# An antibody Fv against a YHS domain-containing protein

## The starting design

The starting design was an antibody Fv set against a largely loop-built face of a YHS domain-containing protein from Planctomycetia. All structures and binding outcomes here were predicted from modeled complexes, and none was measured.

Target: MLLLTATITGCGETDQTTTAPSVTAPVEATPMSFANSECPIMGGEPTEELTAEYDGKTIGFCCEGCPEKWAALSDEEKAEKFEEVKE

Starting design: VH: QVQLVQSGAEVKKPGSSVKVSCKASGGTDNTLLISWVRQAPGQGLEWMGGIYMKYGLSNYAQKFQGRVTITADESTSTAYMELSSLRSEDTAVYYCARPPNPVIPHALDVWGKGTTVTVSS VL: QSVLTQPPSVSAAPGQKVTISCSGSSSIIRRNRVSWYQQLPGTAPKLLIYDNNKRPSGIPDRFSGSKSGTSATLGITGLQTGDEADYYCGTVDRRRRPTWVFGGGTKLTVL

The predicted pose of the binder on its target:
């Protein structure tokens, strides 16, 4: 004799609802392949969530705050930093 | 060659704060990152945090979050570490250290001589 | 307990070789570069090995480093009494904001 207790599974439905989660993903468009092996600001692993375009390439950053500091660099400073981290 | 020169020894009471300085000097000054590492008597090395001096971005070990503040004065190439609410277990030698050039933080090749902080009643 | 595990002590006679291991939990060793530091009594640590297996200028080639899987190894050949020191492995966990981690240290005694 198997005792099946009540299944209280219903409540999840009403609140999980309607957000539009299915972003189109033919691209999970953040490039999985960055032009840099390490964040040019702090040296952590690049992430898809934090990127910038540079010289036709995609640069990945490790942390919030890093894209802002990168954007504030002069063109000369960006070139120097990119040379340190390019693949 | 770059040297890291630290402030002198400190004796502190429990509950107070200490602020240790670390100045980069000598050679071509291109220090971008200063890390702080402490060592209690007879114990191992313990990373506390660091600062990317050009960017003013600080990073802290979880253990010290909320008690440590790391700042810098880029114009003097000096970093500061302040530890608050001191306890006897904070008695240690406090080192500053930096990575080689380029400044990707994979190793710490230049170390200060250390600052002894003693916390006692 | 340290994230990186080292034996507390090792010993060997002058002229022999010794290895010091450094093990990480999870993938920290696999994903990140390992460095090694020598700390002679009463002094600041000194970098011996960086990028897993490279020596800074001035470090003799009897010091070597290697990495495999979740473990890194410092090798010292031709042991000298001046090699008695504490040895630390270190790495940067780069998955988020970079954080440094050190092993607990290994005391080398040359008998």
């Amino acid at each position: 004799m198997l005792l099946l207790t009540a299944t209280i599974t219903g409540c999840g439905e009403t609140d999980q609802t309607t957000t539009a989660p299915s972003v189109t993903a033919p691209v999970e468009a953040t490039p999985m392949s960055f032009a840099n092996s390490e964040c040019p600001i702090m040296g952590g692993e690049p992430t898809e969530e934090l990127t910038a375009e540079y010289d036709g390439k995609t640069i990945g950053f490790c942390c919030e705050g890093c894209p802002e500091k990168w954007a504030a660099l002069s063109d000369e400073e960006k070139a120097e930093k990119f040379e340190e981290v390019k693949e | 060659q770059v040297q890291l020169v630290q402030s002198g020894a400190e004796v502190k009471k429990p509950g107070s704060s200490v602020k240790v300085s670390c100045k980069a000097s000598g050679g071509t000054d291109n220090t971008l990152l200063i890390s702080w590492v402490r060592q209690a008597p007879g114990q191992g090395l313990e990373w506390m945090g660091g600062i990317y001096m050009k960017y003013g971005l600080s990073n802290y070990a979880q253990k010290f979050q909320g008690r440590v503040t790391i700042t810098a004065d880029e114009s003097t190439s000096t970093a500061y570490m302040e530890l608050s609410s001191l306890r006897s277990e904070d008695t240690a030698v406090y080192y500053c250290a930096r990575p080689p050039n380029p400044v990707i933080p994979h190793a710490l090749d230049v170390w200060g001589k250390g600052t002894t902080v003693t916390v006692s009643s | 307990q340290s994230v990186l595990t080292q034996p507390p002590s090792v010993s060997a006679a002058p002229g022999q070789k010794v290895t010091i291991s450094c093990s990480g939990s999870s993938s920290i060793i696999r994903r990140n570069r390992v460095s090694w530091y020598q700390q002679l009594p009463g002094t600041a640590p000194k970098l011996l090995i960086y990028d897993n297996n490279k020596r800074p200028s001035g470090i003799p080639d009897r010091f070597s480093g290697s990495k495999s899987g979740t473990s890194a190894t410092l090798g010292i050949t031709g042991l000298q009494t001046g090699d008695e020191a504490d040895y630390y492995c270190g790495t940067v966990d780069r998955r988020r904001r970079p954080t440094w981690v050190f092993g607990g240290g290994t005391k080398l005694t040359v008998l």

Residues are numbered sequentially along each chain, without an antibody numbering scheme.

Heavy-chain CDR-H2 lay against target I41, M42 and K69, and heavy-chain K54 formed a salt bridge with target E77. CDR-H3 reached target E38 and V85. Light-chain CDR-L3 covered target M42, G44 and C63, while light-chain arginines paired with target E38 and E45. Each trial was built on the best design so far, called the parent sequence.

## The heavy-chain loops and their light-chain neighbors

Trial 1 combined heavy-chain Y55->R and I104->V. Y55, in CDR-H2, had rested against target I41 and K69, with a backbone hydrogen bond to K69, and I104, in CDR-H3, had touched target V85. Here the substitutions sharply lowered predicted binding. No reliable pose emerged. A positive charge beside target K69 may have been unfavorable, but the shorter valine could also have contributed.

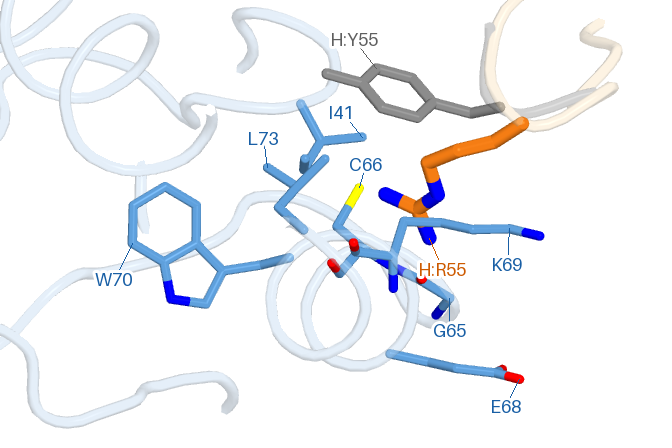
Heavy-chain Y55->R overlaid on the parent pose near target I41 and K69, with the old side chain gray, the new one orange and target residues blue. Only one of the repeated predictions is pictured each time, with dashes for its possible hydrogen bonds; the text goes by what most predictions agree on, which may be fewer bonds.

Trial 2 paired heavy-chain Y55->W, at the same I41 and K69 contact, with heavy-chain H106->N. H106, in CDR-H3, had hydrogen-bonded to target E38. Predicted affinity stood below that of the parent sequence. W55 kept the tyrosine's contacts and added target K81, whereas N106 made no lasting contact. Losing the E38 bond was a plausible cause, though neither substitution was tested alone.

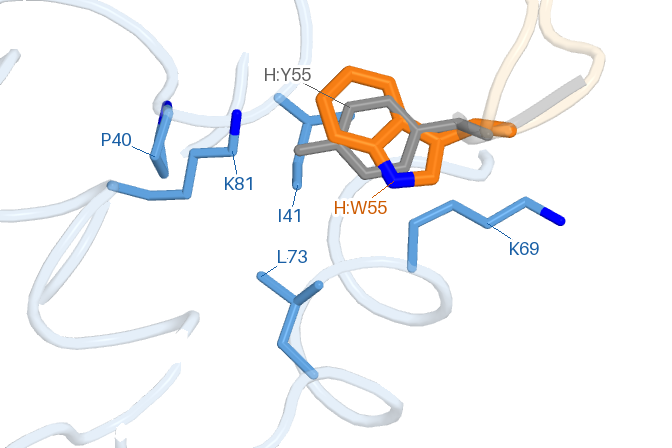
Heavy-chain Y55->W beside target I41, K69 and K81.

Trial 3 made heavy-chain L33->R and light-chain R31->K. L33, in CDR-H1, had no stable target contact, while R31, in CDR-L1, had a salt bridge with target E45. For this variant, computed affinity fell. R33 hydrogen-bonded to the backbone of target M42, but heavy-chain Y52 lost its own bond there. K31 disengaged, and light-chain R94 lost its salt bridges to target E38 and E45, though it now lay against E38. The new bond apparently did not repay these losses.

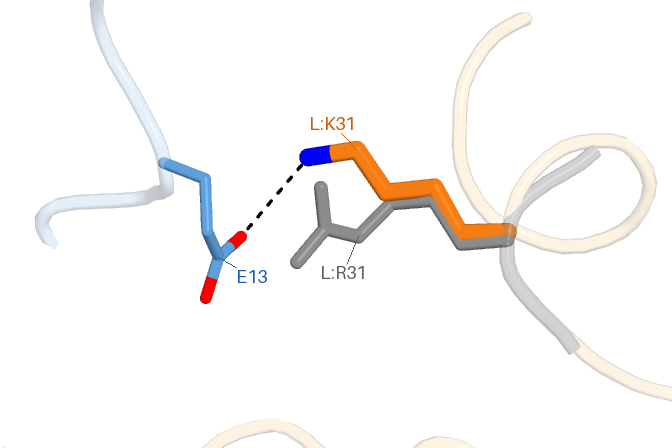
Light-chain R31->K with target E13, the parent overlaid on the variant's pose.

## The light-chain loops

Trial 4 was light-chain P98->A, in CDR-L3, where the proline had sat against target M42 and G44. It yielded a binder predicted to grip the target far less firmly than the parent sequence. The complex could not be modeled with confidence. Proline restrains the backbone and offers a compact nonpolar ring, and alanine probably replaced neither property.

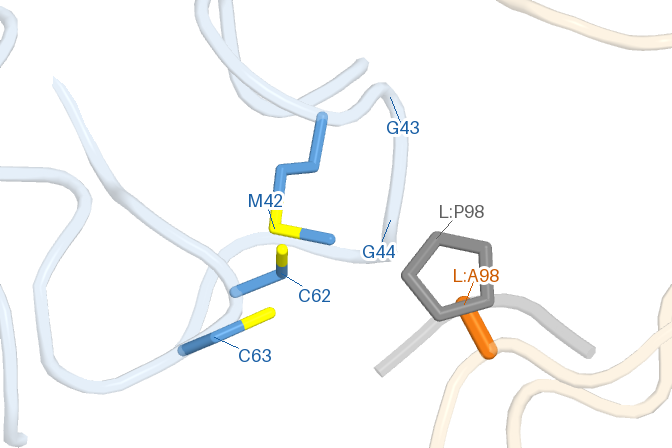
Light-chain P98->A overlaid on the parent pose near target M42 and G44.

Trial 5 was light-chain N32->R, at a CDR-L1 position that had only grazed target E45. The binder bearing it underperformed the parent sequence in the predictions. R32 found no stable partner, and light-chain R94 lost its salt bridge with target E45. Another arginine in this already basic region may have disturbed the existing pairing.

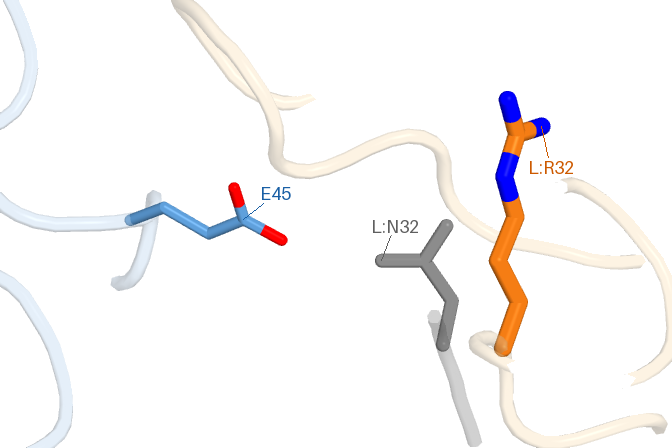
Light-chain N32->R near target E45.

## CDR-H2 and CDR-L3 around target M42

Trial 6 was heavy-chain L57->F. The leucine, in CDR-H2, had lain against target M42 and K69. After the substitution, the binder was expected to hold on more loosely than the parent sequence. F57 touched target I41 and K69 but left M42, and the pose shifted. Heavy-chain K54 lost its salt bridge to target E77, and heavy-chain Y55 gave up I41 and its K69 hydrogen bond while gaining target K81. The rigid ring seemed to fit poorly and displace its neighbors.

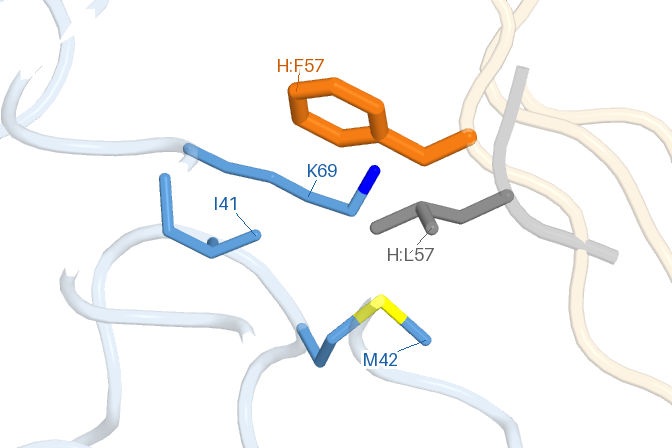
Heavy-chain L57->F among target I41, M42 and K69.

Trial 7 combined heavy-chain L57->F with heavy-chain Y55->D, replacing residues that together had covered target I41, M42 and K69. Here the pair greatly lowered predicted binding, and no dependable pose was found. Since F57 alone had cost less, the aspartate probably added harm. Although opposite in charge to K69, it offered little nonpolar surface for I41 or the lysine's carbon chain.

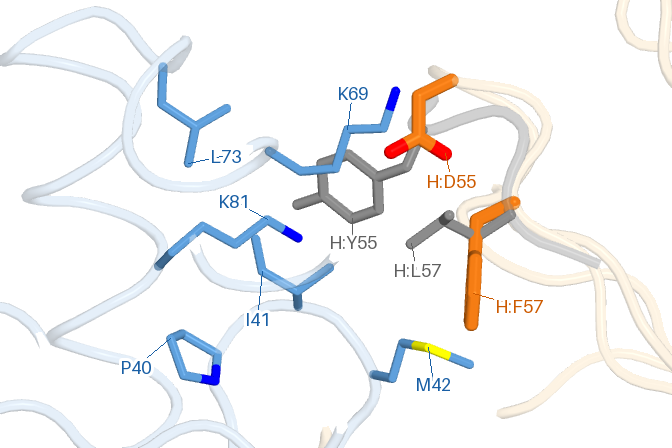
Heavy-chain Y55->D and L57->F overlaid on the parent pose near target I41, M42 and K69.

Trial 8 made heavy-chain L57->M, again at the M42 and K69 contact, and light-chain R96->G. R96, in CDR-L3, had only brushed target G44, C62 and C63. Predicted affinity stood above that of the parent sequence, and both substitutions were carried forward. M57 retained the leucine's contacts and added target G65. G96 remained marginal, and light-chain R97 lost a hydrogen bond to the backbone of target E64. Flexible methionine may have fitted where phenylalanine could not, or glycine may have relaxed CDR-L3, but their contributions were not separated.

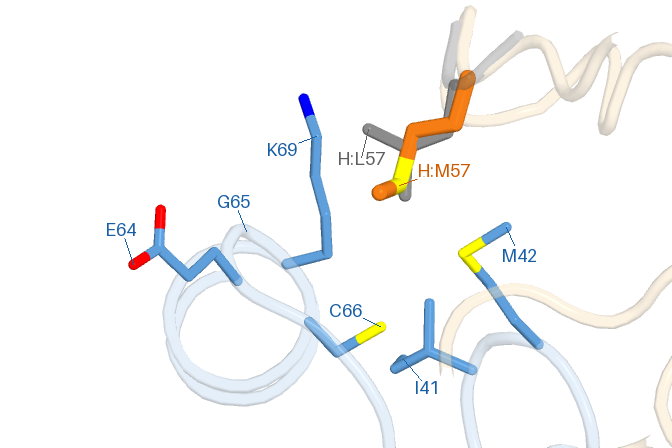
Heavy-chain L57->M beside target M42, G65 and K69.

## Target M42 and the flanking glutamates

Trial 9 paired heavy-chain Y52->K with light-chain R94->I. Y52, in CDR-H2, had leaned on target M42 and hydrogen-bonded to its backbone. R94, in CDR-L3, had lain along target G44 and E45, with a backbone-to-backbone hydrogen bond to E45. For this variant, computed affinity fell steeply. It had no trustworthy pose. Losing the aromatic ring at M42 or placing a branched hydrophobe beside E45 could each have been responsible.

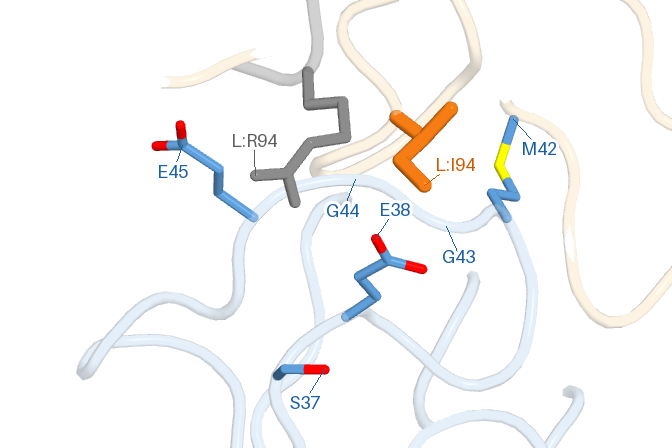
Light-chain R94->I overlaid on the parent pose near target E38, G44 and E45.

Trial 10 combined heavy-chain P105->E with light-chain R97->S. P105, in CDR-H3, had skimmed target M42 and G43, while R97, in CDR-L3, had rested against target M42 and C63. The pair yielded a binder predicted to grip much less firmly than the parent sequence. Its placement was uncertain. Glutamate may have been repelled by target E38 and E84, and serine was probably too short to stand in for the arginine.

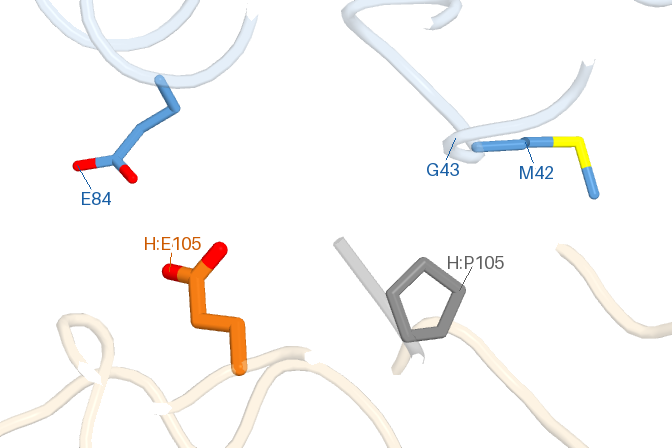
Heavy-chain P105->E overlaid on the parent pose near target M42, G43 and E84.

Trial 11 was light-chain R94->K alone, at the contact with target G44 and E45. The binder bearing it was predicted to underperform the parent sequence. K94 kept G44 and the backbone bond to E45 and formed a salt bridge with target E38, but no longer lay against E45. Arginine's broad, flat end may have mattered beyond its charge.

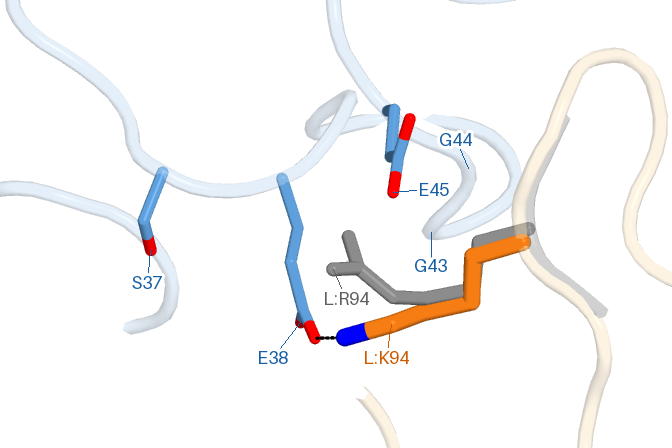
Light-chain R94->K beside target E38, G44 and E45.

## CDR-H3 and the surrounding contacts

Trial 12 made heavy-chain Y55->D and H106->I. The tyrosine had covered target I41 and K69, and the histidine had hydrogen-bonded to target E38. After these substitutions, the binder was expected to hold on far more loosely than the parent sequence. Modeling gave no convincing complex. The likely cost lay in removing both an aromatic surface and a hydrogen-bonding side chain, in unknown proportions.

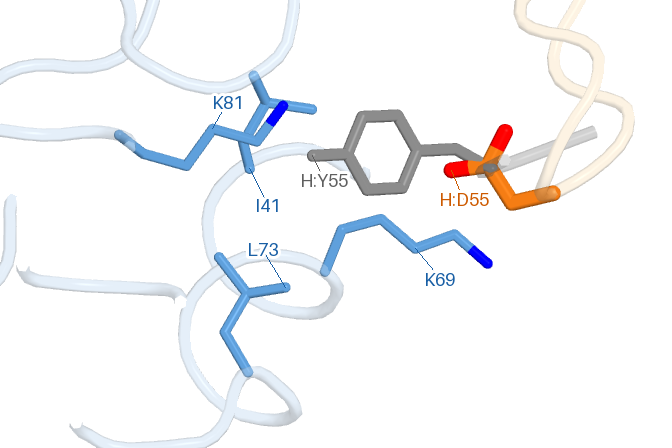
Heavy-chain Y55->D overlaid on the parent pose near target I41 and K69.

Trial 13 was heavy-chain P105->R, replacing the proline that had only lightly met target M42 and G43. Here the substitution greatly raised predicted binding, and it was carried forward. R105 formed a salt bridge with target E38 and hydrogen-bonded to the backbone of target E84. The pose shifted, letting heavy-chain T31 hydrogen-bond to target K81 but bringing heavy-chain D29 near the like-charged E84. A long, positive side chain apparently suited this acidic spot, consistent with the earlier result for the glutamate-bearing variant.

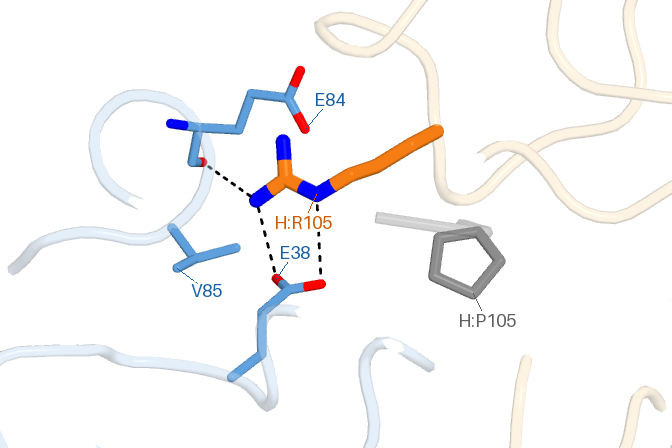
Heavy-chain P105->R with target E38, E84 and V85, the parent overlaid on the variant's pose.

Trial 14 paired heavy-chain Y55->F with light-chain R97->G. Y55 had contacted target I41 and K69, and R97 had contacted target M42 and C63. Predicted affinity stood below that of the parent sequence. F55 preserved the tyrosine's contacts, including the backbone bond, and heavy-chain M57 gained target C66, but G97 only grazed C63. This pointed to the missing arginine, although a role for the tyrosine hydroxyl was not excluded.

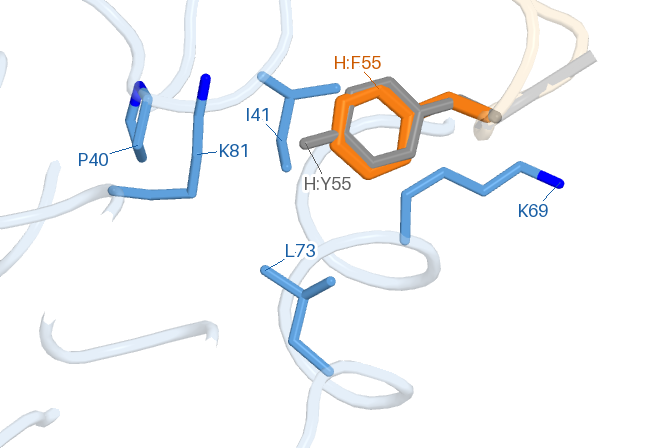
Heavy-chain Y55->F beside target I41 and K69.

Trial 15 made light-chain P98->A in the current parent sequence, where the proline still sat against target M42 and G44. Computed affinity fell sharply. A98 made only faint contact with target M42, G43 and G44, and the pose moved. Heavy-chain T31 and R105 lost their hydrogen bonds to target K81 and E84, and R105 approached the like-charged K81. Light-chain R94 gained a bond to the backbone of target S37, and heavy-chain D29 left E84, evidently without compensating. The proline seemed to help seat the whole Fv.

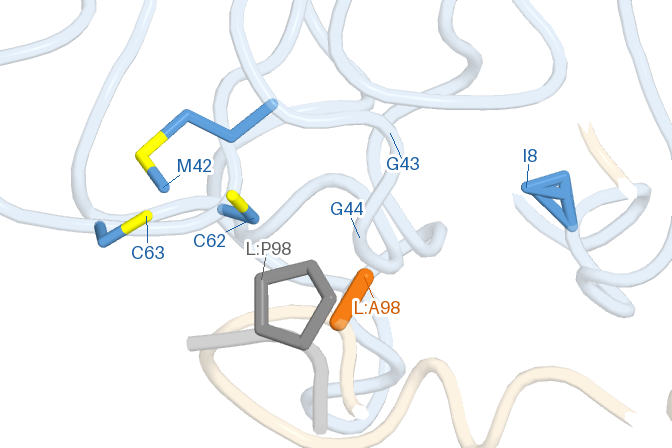
Light-chain P98->A near target M42, G43 and G44.

## What the target wants from a binder

The best design came from trial 13 and carried heavy-chain L57->M and P105->R with light-chain R96->G. It was predicted to bind far better than the starting design, with a confidently modeled interface.

Final design: VH: QVQLVQSGAEVKKPGSSVKVSCKASGGTDNTLLISWVRQAPGQGLEWMGGIYMKYGMSNYAQKFQGRVTITADESTSTAYMELSSLRSEDTAVYYCARPPNPVIRHALDVWGKGTTVTVSS VL: QSVLTQPPSVSAAPGQKVTISCSGSSSIIRRNRVSWYQQLPGTAPKLLIYDNNKRPSGIPDRFSGSKSGTSATLGITGLQTGDEADYYCGTVDRRGRPTWVFGGGTKLTVL

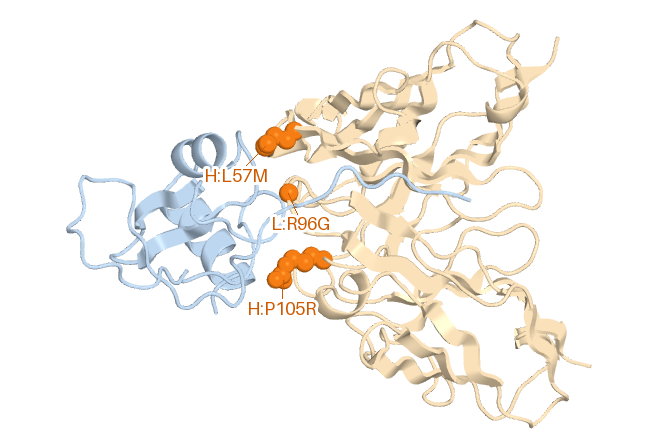
The final complex, with the target pale blue, the binder pale orange and side chains that differ from the start as orange spheres.

The predictions favored close cover of target M42 by heavy-chain Y52, a flexible nonpolar residue at heavy-chain 57, the long side chain of light-chain R97 and the ring of light-chain P98. Beside target I41 and K69, they favored an aromatic residue at heavy-chain 55, though that position was never varied alone.

Around this center, they favored well-placed positive or hydrogen-bonding side chains: heavy-chain R105 and H106 at target E38, light-chain R31 and R94 at target E45, and a retained heavy-chain K54 at target E77. The clearest single-substitution evidence supported heavy-chain R105 and light-chain P98.

The predictions disfavored alanine at light-chain 98, phenylalanine at heavy-chain 57, lysine at light-chain 94 and an extra arginine at light-chain 32. Paired trials also argued against charge at heavy-chain 55, an acid at heavy-chain 105 and small residues at light-chain 97. Positive charge appeared to help where it reached a target partner while leaving the contacts around M42 intact.